Student: The target is a bacterial ferric uptake regulator, a transcriptional regulator of the Fur family.
Target sequence: MRKEYSTKSRKIILEYMENNKDKHFTAADINDYLSKNNISINLATVYRNLDKYTEEGLLMKYKSLDGKSFLYQFINKDSKCFNHLHMQCKNCGKIIHMECDFMEDISTHLYNHHGFKLSCDGSVLMGICKECERNL
Starting minibinder sequence: GRDREFDRELDRVLARARREAERERDRGGDPEEPLDENFDELVRYFRRLFDESLTLEEAREYPSYQRATRAFQDLQDEFDQ

Computed backbone of the complex, before any changes:
């Protein structure tokens, strides 16, 4: 007999993530969503599930701009490259994924010319996105 | 110290959580539910032992808390098979 395990809370957490693919969110955002669906779950358990999904490669985890909390964002598992650089706008917080063949060139340059082996897991380039720069 | 005391409690709570999850699975229920309940209880114990004023963000930085999180994750993975 096939066994499948899912809780109402886990199913709804995944639903939230699926509906918010292009956004980052906090554990508090998830907890608020669960409350709206009449699911009571301790915030510590929400964090445990988010950390599980991060370890499984479903989420990326970042420090917030003020450094006080963690932000999470859904990783589309249909993407061919999970190990690529991310850029975060210092003004609006938007995450931009560098999905291009140039990543190999960047890594090669850093290694050969600067003796630095780039780790793409969790690396974030900070800057200002074009939209925010245009609105200076 | 507090880390050793917490690790002993973690072992006790893990054993209890496993028994309760096995029982729940055997009834056709969701084994994750007793895991979540026991983890929440353990987090309350952590705060009493270390510092009741800790936020969850602060508590999650402790190595002993991180060990508990990993232990419960491993236990949950056993029931997901």
């Amino acid at each position: 007999m096939r066994k499948e395990y899912s809780t109402k809370s886990r199913k709804i957490i995944l639903e939230y993530m699926e509906n918010n693919k292009d956004k980052h969110f906090t554990a508090a955002d998830i907890n608020d969503y669960l409350s709206k669906n009449n699911i009571s779950i301790n915030l510590a358990t929400v964090y445990r599930n988010l950390d599980k999904y991060t370890e499984e490669g479903l989420l990326m985890k970042y420090k917030s701009l003020d450094g006080k909390s963690f932000l999470y964002q859904f990783i589309n598992k249909d993407s061919k490259c999970f190990n690529h650089l991310h850029m975060q706008c210092k003004n609006c917080g938007k995450i931009i994924h560098m999905e291009c063949d140039f990543m190999e060139d960047i890594s090669t340059h850093l290694y050969n010319h600067h003796g630095f082996k780039l780790s793409c897991d969790g690396s974030v380039l900070m800057g200002i996105c074009k939209e925010c720069e245009r609105n200076l | 110290g507090r880390d050793r005391e917490f690790d002993r409690e973690l072992d006790r709570v893990l054993a209890r959580a496993r028994r309760e999850a096995e029982r729940e699975r055997d009834r056709g229920g969701d084994p994750e539910e007793p895991l979540d309940e026991n983890f929440d209880e353990l987090v309350r114990y952590f705060r009493r032992l270390f510092d009741e004023s800790l936020t969850l963000e602060e508590a999650r930085e402790y190595p002993s808390y991180q060990r508990a999180t990993r232990a419960f994750q491993d236990l949950q993975d056993e029931f997901d098979q």
Everything said here about structure or outcome is a model's prediction; none of it has been measured in an experiment. The first variant changes three binder residues: Leu35 to Tyr on helix 2, and Phe72 to Arg and Gln76 to Leu on helix 4. How does it fare?

Tutor: It is predicted to strongly destabilize the complex, so the starting design remains the working design. There, the binder's Gln76 hydrogen-bonds to the target's Arg48, while Leu35 and Phe72 only graze that same arginine. The variant has no reliable predicted pose, so its new contacts can't be read. One possible reason is that Leu76 has no polar group to offer Arg48, but the three swaps can't be separated.

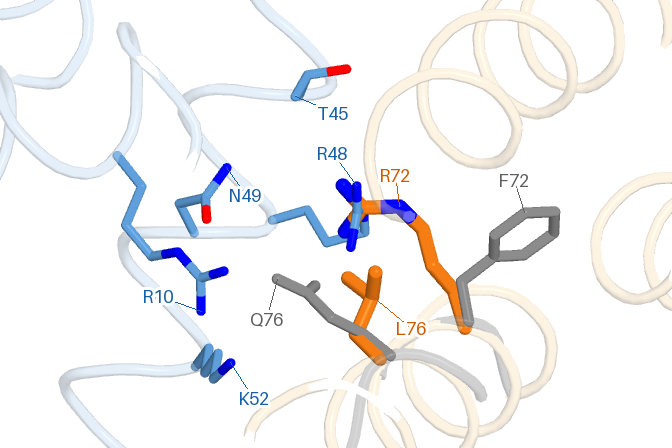
Binder swaps Gln76 to Leu and Phe72 to Arg, with the variant laid onto the earlier design's pose: old side chains gray, new ones orange, and target residues Arg10, Thr45, Arg48, Asn49 and Lys52 blue. Dashes in these pictures mark polar contacts in a single prediction; the text follows the consensus of the predictions, so the two can differ.

Student: Next, Leu56 to Phe and Glu57 to Gly on helix 3, plus Asp80 to Leu on helix 4.

Tutor: Computed to be unfavorable, and the working design is unchanged. In it, the binder's Leu56 packs against the target's Leu43, Ala44 and Tyr47. Glu57 hydrogen-bonds to Tyr47 and packs on it and Ser69, and Asp80 forms salt bridges with Arg10 and Lys52. The variant's own pose is too uncertain to interpret. Leu80 carries no charge to pair with those two basic residues, which may contribute, though any of the three could be at fault.

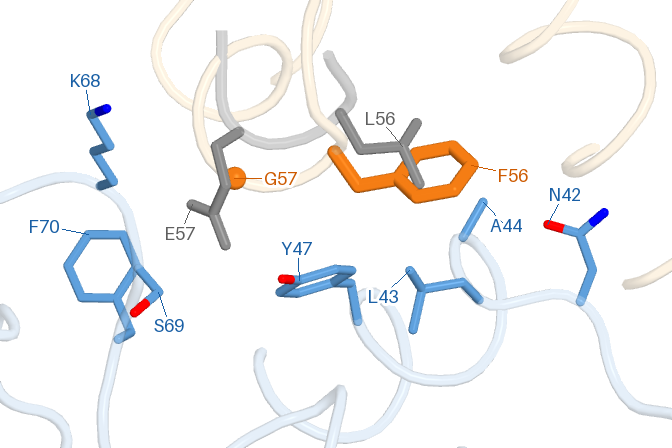
Binder swaps Leu56 to Phe and Glu57 to Gly, near target residues Asn42, Leu43, Ala44, Tyr47, Lys68, Ser69 and Phe70.

Student: What about a single swap on helix 2, Glu32 to Val?

Tutor: It is predicted to leave stability about where it was, so it isn't carried forward. Glu32 packs on the target's Thr7 and pairs its charge with Arg10. Val32 loses the salt bridge but packs on Arg10, and the binder's Gln76 now packs on Lys52. Those new contacts perhaps offset the lost charge pair.

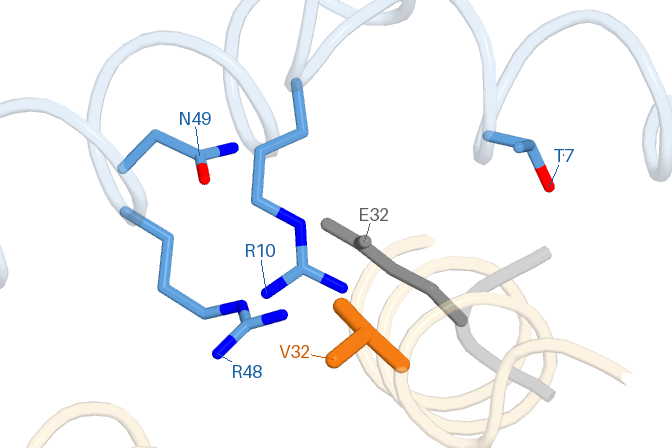
Binder swap Glu32 to Val, near target residues Thr7, Arg10, Arg48 and Asn49.

Student: Then Asp30 to Gln in the loop before helix 2, Leu35 to Trp on helix 2 and Phe72 to Glu on helix 4.

Tutor: This variant is computed to be highly unfavorable and is dropped. In the working design, Asp30's side chain hydrogen-bonds to the backbone of the target's Thr7 and packs on that residue; Leu35 and Phe72 make only slight contact with Arg48. What replaces these contacts is unclear, because the prediction doesn't settle on a binding pose. Losing the aromatic ring at 72 may hurt, as it may have with Arg there, but both tests came with other swaps.

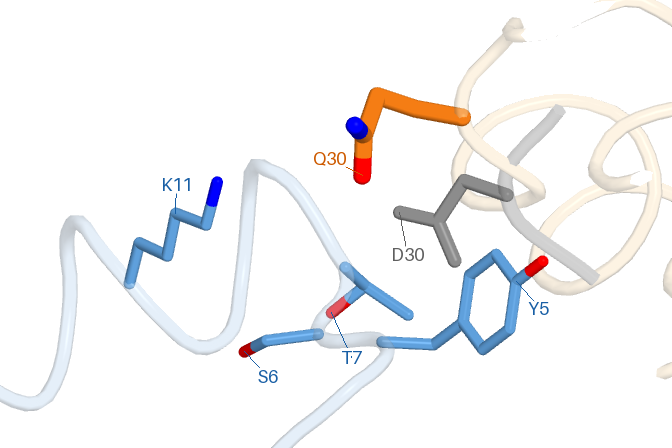
Binder swap Asp30 to Gln, near target residues Tyr5, Ser6, Thr7 and Lys11.

Student: Now Asp40 to Met on helix 2, Glu61 to Arg on helix 3 and Gln76 to Tyr on helix 4.

Tutor: A large predicted destabilization, so the working design stands. Asp40 packs on the target's Asn42 and hydrogen-bonds to Thr45, Glu61 just brushes Phe70, and Gln76 hydrogen-bonds to Arg48. With no dependable pose for the variant, the contacts can't say which swap does the damage.

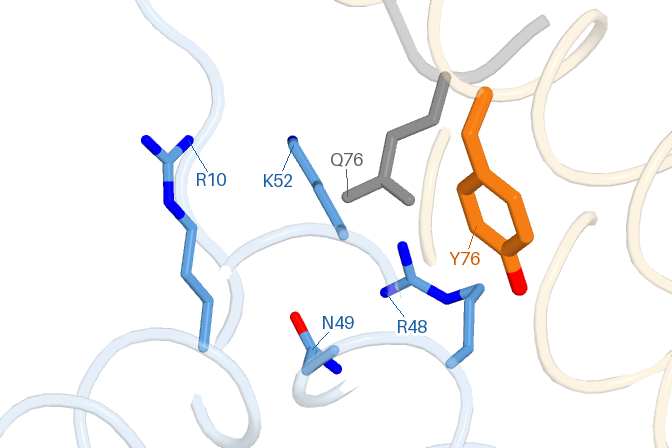
Binder swap Gln76 to Tyr, near target residues Arg10, Arg48, Asn49 and Lys52.

Student: How about Asp30 to Ser in the loop, with Leu56 to Lys and Arg60 to Met on helix 3?

Tutor: Again the complex is predicted to be strongly destabilized, and nothing is kept. Besides Asp30's contact with Thr7, this touches two busy positions. Leu56 packs on the target's Leu43, Ala44 and Tyr47. Arg60 packs on Tyr47, forms a salt bridge with Asp51 and hydrogen-bonds to Tyr72, despite sitting near the like-charged Lys61. The new pose can't be trusted, but Lys56 would bring a charge to a largely greasy patch, a plausible part of the problem.

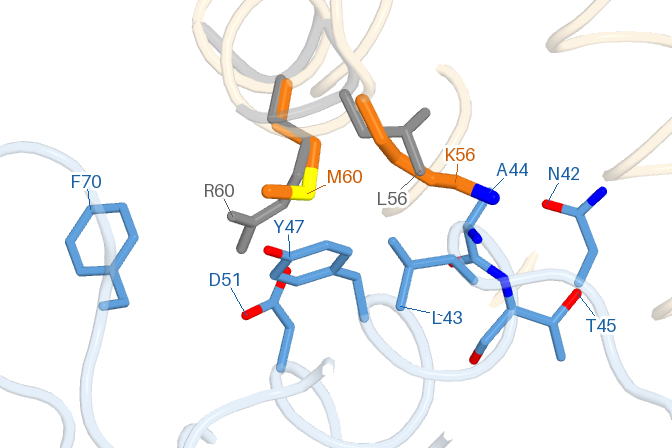
Binder swaps Arg60 to Met and Leu56 to Lys, with the variant laid onto the earlier design's pose, near target residues Asn42, Leu43, Ala44, Thr45, Tyr47, Asp51 and Phe70.

Student: And Phe79 to Ile, alone, on helix 4?

Tutor: Essentially neutral by prediction, so the working design keeps Phe79. Neither side chain has a lasting contact with the target, which probably explains why the swap matters so little.

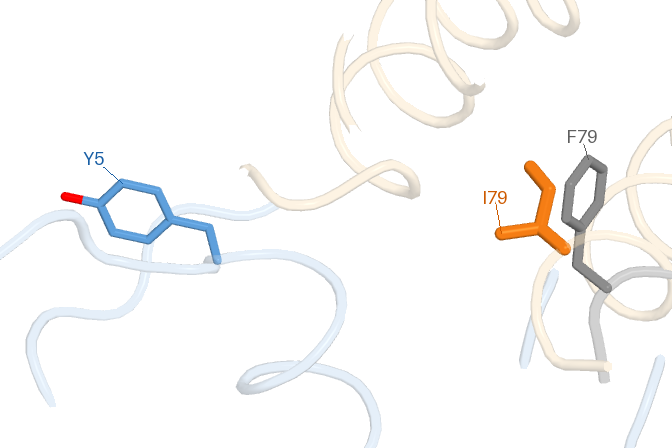
Binder swap Phe79 to Ile, near target residue Tyr5.

Student: The next variant combines Glu32 to Gln on helix 2 with Gln76 to Met and Phe79 to Val on helix 4.

Tutor: It is predicted to destabilize the complex and is set aside. Glu32 has its salt bridge with the target's Arg10, Gln76 its hydrogen bond to Arg48, and Phe79 no steady contact. The variant's pose is unresolved. Met76, like Leu76 earlier, can't hydrogen-bond to Arg48 through its side chain, which may matter, but the trio doesn't isolate it.

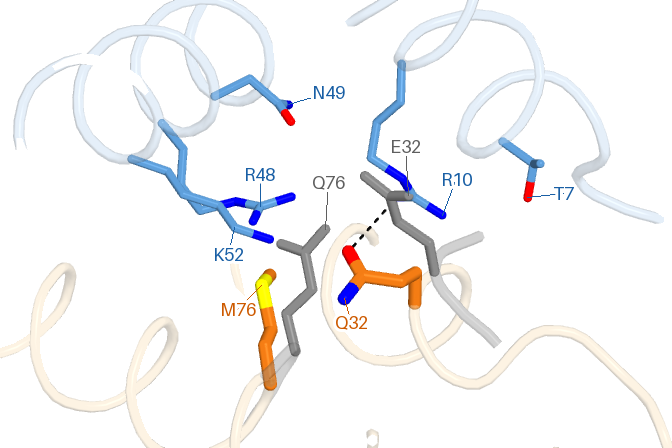
Binder swaps Glu32 to Gln and Gln76 to Met, near target residues Thr7, Arg10, Arg48, Asn49 and Lys52.

Student: Three more together: Asn38 to Gln on helix 2, Glu52 to Asp in a loop and Ser64 to Ala on helix 4.

Tutor: No real change is predicted, and the working design stays put. None of these residues holds a steady contact with the target before or after, which likely accounts for the result. The one difference is elsewhere: the binder's Val43 no longer packs on the target's Ala44.

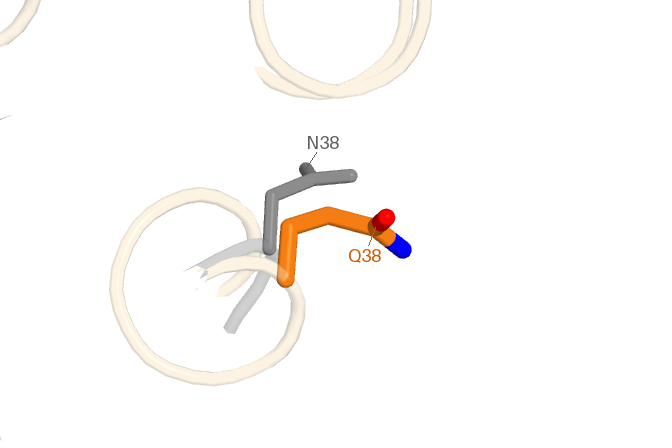
Binder swap Asn38 to Gln, with no target residue close enough to be drawn.

Student: What does Tyr65 to Phe on helix 4 do?

Tutor: By itself it is computed to be unfavorable, so Tyr65 remains. That is surprising from the contacts, since Tyr65 only skims the target's Ala44. The swap removes just a hydroxyl group, and the variant lacks a clear pose, so the contacts leave the loss unexplained.

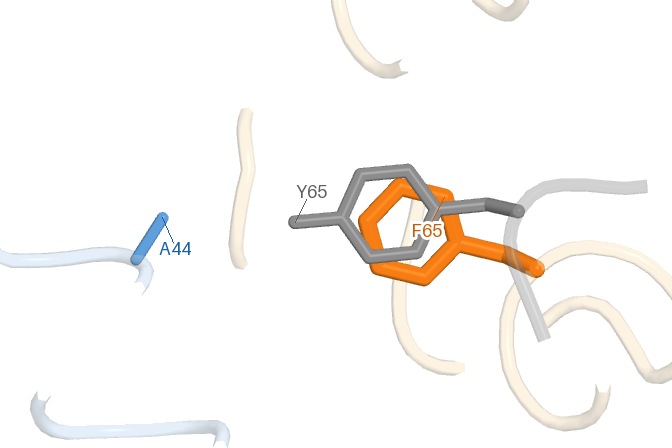
Binder swap Tyr65 to Phe, near target residue Ala44.

Student: And Phe39 to Asp, in the middle of helix 2?

Tutor: This single swap is predicted to strongly destabilize the complex; Phe39 stays. Phe39 packs on the target's Ala44 and Arg48. The variant gives no firm pose, but a small charged side chain can't supply the same aromatic surface, and that is the likely cost, even with an arginine nearby.

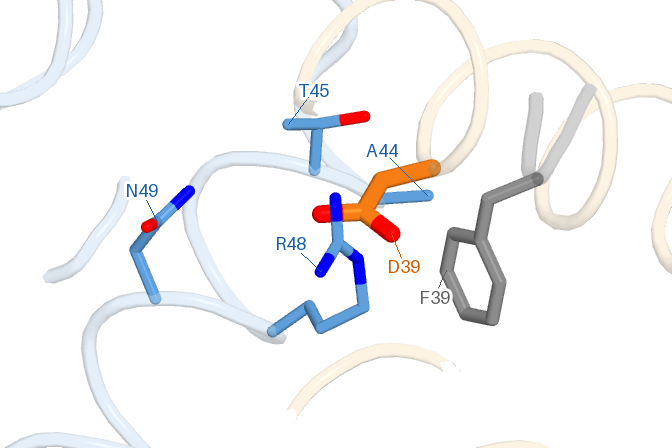
Binder swap Phe39 to Asp, with the variant laid onto the earlier design's pose, near target residues Ala44, Thr45, Arg48 and Asn49.

Student: Now Asp36 to Leu on helix 2, Arg60 to Tyr on helix 3 and Asp77 to Tyr on helix 4.

Tutor: Highly unfavorable, according to the computation, and not adopted. Each original residue forms a salt bridge with the target: Asp36 with Arg48, Arg60 with Asp51, Asp77 with Lys52. None of the replacements carries a charge to restore them, which probably contributes. How much each one costs is hidden, as the variant's pose is uncertain.

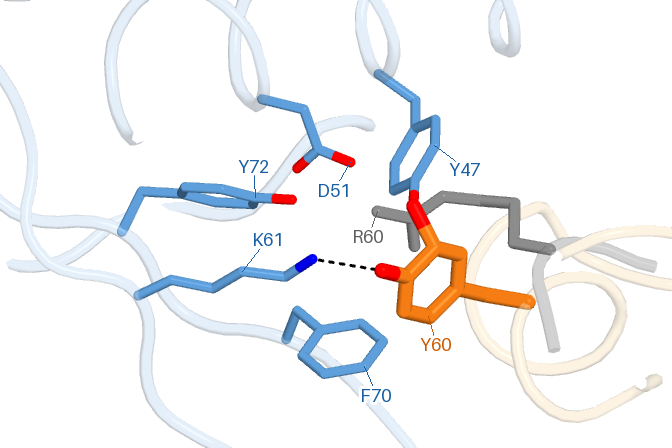
Binder swap Arg60 to Tyr, near target residues Tyr47, Asp51, Lys61, Phe70 and Tyr72.

Student: Arg60 to Tyr comes up again, this time with Asp30 to Thr in the loop and Tyr65 to Arg on helix 4.

Tutor: The complex is predicted to be destabilized here too, and the working design is retained. Asp30 loses its place beside the target's Thr7, Tyr65 its light touch on Ala44, and Arg60 its links to Tyr47, Asp51 and Tyr72, with no trustworthy pose to show what follows. Tyr60 can't form the salt bridge with Asp51, a likely handicap, but the other two swaps may share the blame.

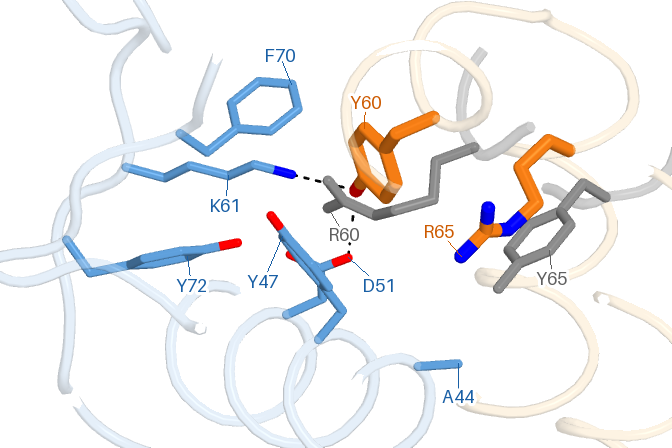
Binder swaps Arg60 to Tyr and Tyr65 to Arg, near target residues Ala44, Tyr47, Asp51, Lys61, Phe70 and Tyr72.

Student: What about Asp40 to Tyr alone, on helix 2?

Tutor: It is predicted to stabilize the complex strongly, and Tyr40 enters the working design. Tyr40 still packs on the target's Asn42 but gives up Asp40's hydrogen bond to Thr45. Nearby, the binder's Asp36 leaves Arg48 and Thr45, packs on Ile41 and hydrogen-bonds to Asn42, including its backbone. Val43 loses its packing on Ala44. The larger aromatic side chain may favor this rearrangement, though contacts are lost as well as gained and don't fully explain so large an effect.

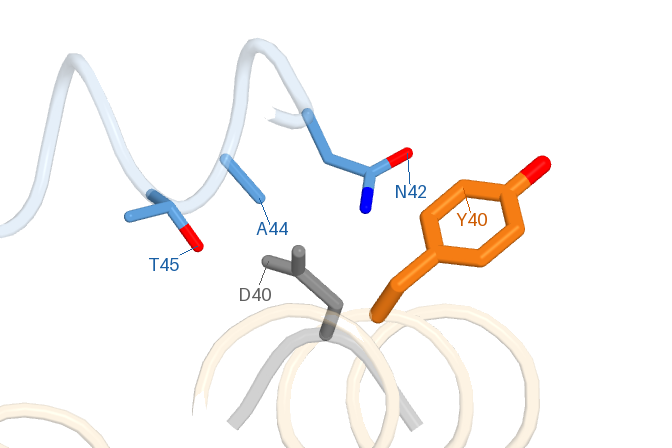
Binder swap Asp40 to Tyr, near target residues Asn42, Ala44 and Thr45.

Student: With Tyr40 in place, what happens on Glu32 to Asp, also on helix 2?

Tutor: The swap is computed to be unfavorable, so Glu32 is kept. In this working design Glu32 hydrogen-bonds to the target's Ser9; Asp32 instead forms a salt bridge with Arg10. The binder's Asp36 returns to Arg48 and Thr45, losing its contacts with Ile41 and Asn42, while Val43 again packs on Ala44. That is a trade rather than a clear loss, so the contacts alone don't explain the outcome.

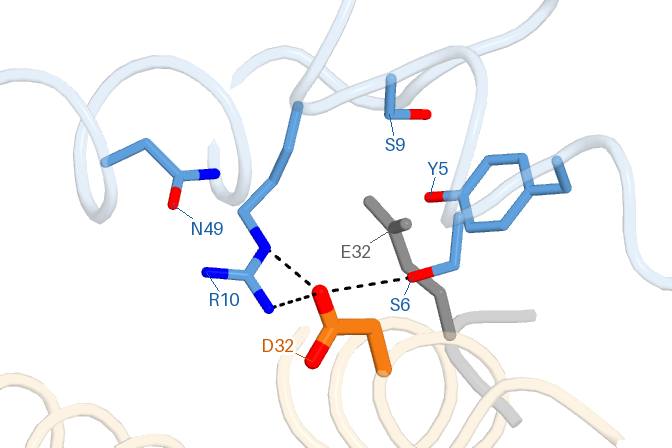
Binder swap Glu32 to Asp, near target residues Tyr5, Ser6, Ser9, Arg10 and Asn49.

Student: Then Glu32 to Leu and Leu35 to Met on helix 2, with Glu57 to Gln on helix 3.

Tutor: Strong destabilization is predicted, and all three are rejected. Glu32 hydrogen-bonds to the target's Ser9, Leu35 barely reaches Arg48, and Glu57 hydrogen-bonds to Tyr47 while packing on it and Ser69. Leu32 can't make a side-chain hydrogen bond to Ser9, a possible factor, but the variant's pose is unclear and the swaps are not separated.

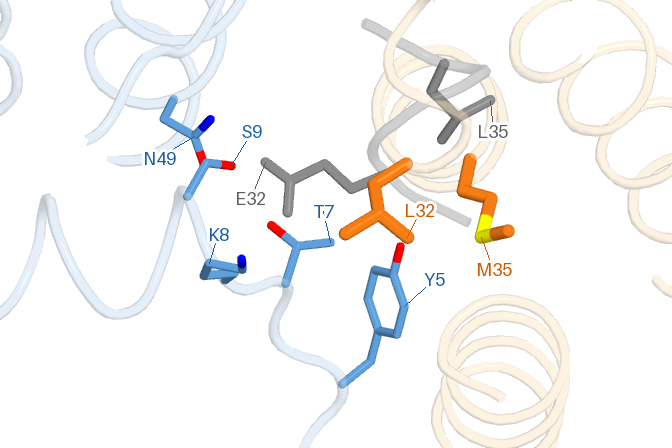
Binder swaps Glu32 to Leu and Leu35 to Met, near target residues Tyr5, Thr7, Lys8, Ser9 and Asn49.

Student: How does Leu56 to Trp on helix 3 do on its own?

Tutor: Alongside Tyr40, it is computed to be highly unfavorable, so Leu56 stays for now. Yet Trp56 packs on the same target residues as Leu56: Leu43, Ala44 and Tyr47. Elsewhere, the binder's Glu32 trades Ser9 for a salt bridge with Arg10, and Asp36 regains Arg48 but loses Ile41 and the backbone of Asn42. These contacts don't account for such a large penalty.

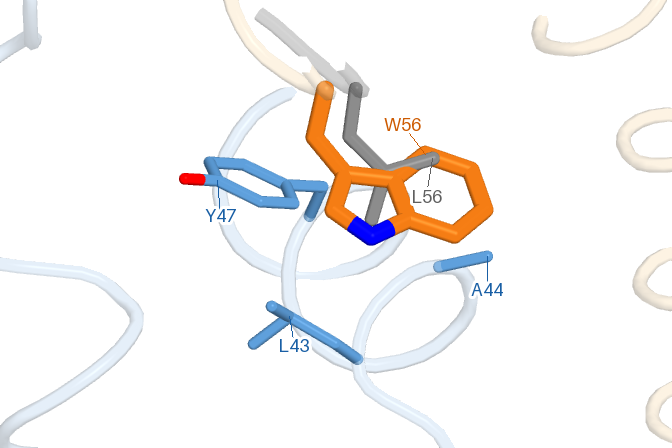
Binder swap Leu56 to Trp, near target residues Leu43, Ala44 and Tyr47.

Student: Next, Tyr40 goes back to Asp on helix 2, together with Leu56 to Trp on helix 3 and Gln73 to Asn on helix 4.

Tutor: Together they are predicted to stabilize the complex, and all three join the working design. Asp40 keeps the packing on the target's Asn42, and Trp56 covers Leu43, Ala44 and Tyr47 as before. Gln73 already hydrogen-bonds to Arg48's backbone and packs on Arg48 and Lys52; Asn73 keeps those contacts and adds hydrogen bonds to Arg10 and Arg48. Val43 packs on Ala44 again, while Glu57 moves from Tyr47 to Phe70. The added polar contacts at 73 may help, but no variant isolates them.

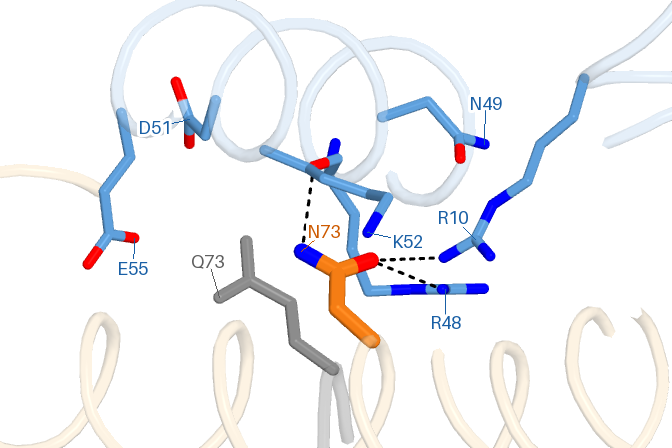
Binder swap Gln73 to Asn, near target residues Arg10, Arg48, Asn49, Asp51, Lys52 and Glu55.

Student: From there, Asp36 to Glu on helix 2, Glu57 to Asp on helix 3 and Thr69 to Arg on helix 4?

Tutor: That variant is predicted to destabilize the complex, so none of it is kept. Arg69 does gain salt bridges with the target's Asp51 and Glu55. But Glu36 swaps Asp36's contacts with Ile41 and Asn42 for Ser9 and Thr45, Asp57 keeps only Phe70 of Glu57's three partners, and Glu32 loses Ser9. The gains at 69 perhaps don't repay those losses.

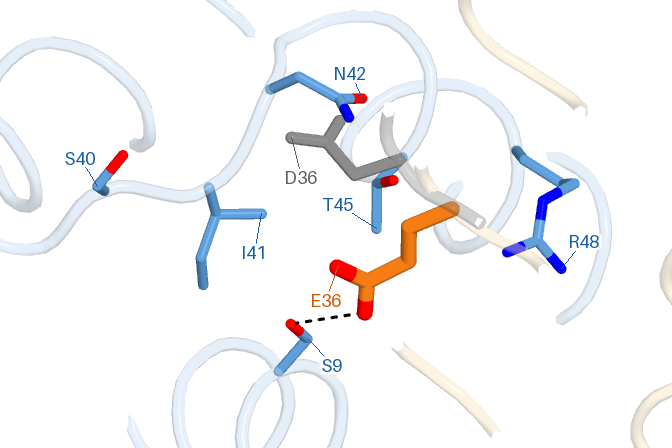
Binder swap Asp36 to Glu, near target residues Ser9, Ser40, Ile41, Asn42, Thr45 and Arg48.

Student: Which design is the overall best, then?

Tutor: The one with Asp40, Trp56 and Asn73. Since Asp40 is also the starting residue, it differs from the start only by Leu56 to Trp and Gln73 to Asn, and it is predicted to be far more stable in complex.
Final binder sequence: GRDREFDRELDRVLARARREAERERDRGGDPEEPLDENFDELVRYFRRLFDESLTWEEAREYPSYQRATRAFNDLQDEFDQ

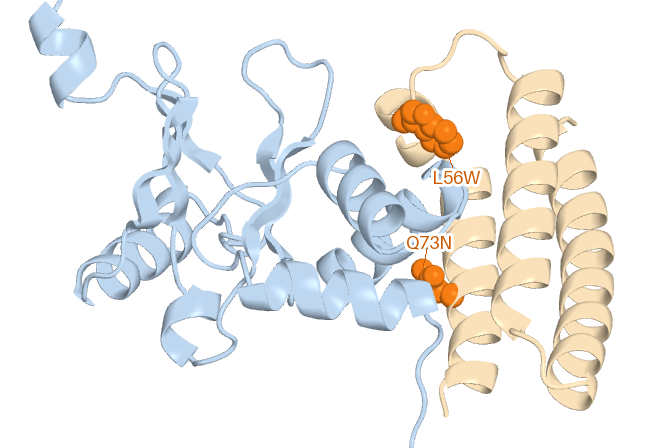
The whole final complex, with the target pale blue, the binder pale orange, and the side chains that differ from the start shown as orange spheres.

Student: So what does this target want from a binder?

Tutor: The predictions favor an aromatic residue at binder position 39, against the target's Ala44 and Arg48; Asp there is strongly unfavorable on its own. Position 56 wants a side chain that packs on Leu43, Ala44 and Tyr47. Trp serves in the best design but not beside Tyr40, and Lys appears only in a losing group.

Much of the rest is charge and polarity. The target offers Arg10, Arg48 and Lys52, and the binder meets them with acids at 77 and 80 and polar residues at 73 and 76. Asp36 serves best by holding Asn42. Arg60 pairs with Asp51, and Arg70, never varied, with Glu55. Replacing 36, 60, 76, 77 or 80 always accompanies a predicted loss, but always in company, so these are cautions rather than proofs.

Context matters too. Tyr40 helps greatly on the starting design, yet the best design has Asp40. Val32 is neutral at the start, while Asp32 is unfavorable beside Tyr40. Keep Tyr65, though its contacts don't say why. Position 79 tolerates Ile, and the mild swaps at 38, 52 and 64 are neutral together, so there is little to gain there. Above all, avoid giving up aromatic packing at 39, and be wary of stripping charged or polar partners from the basic patch.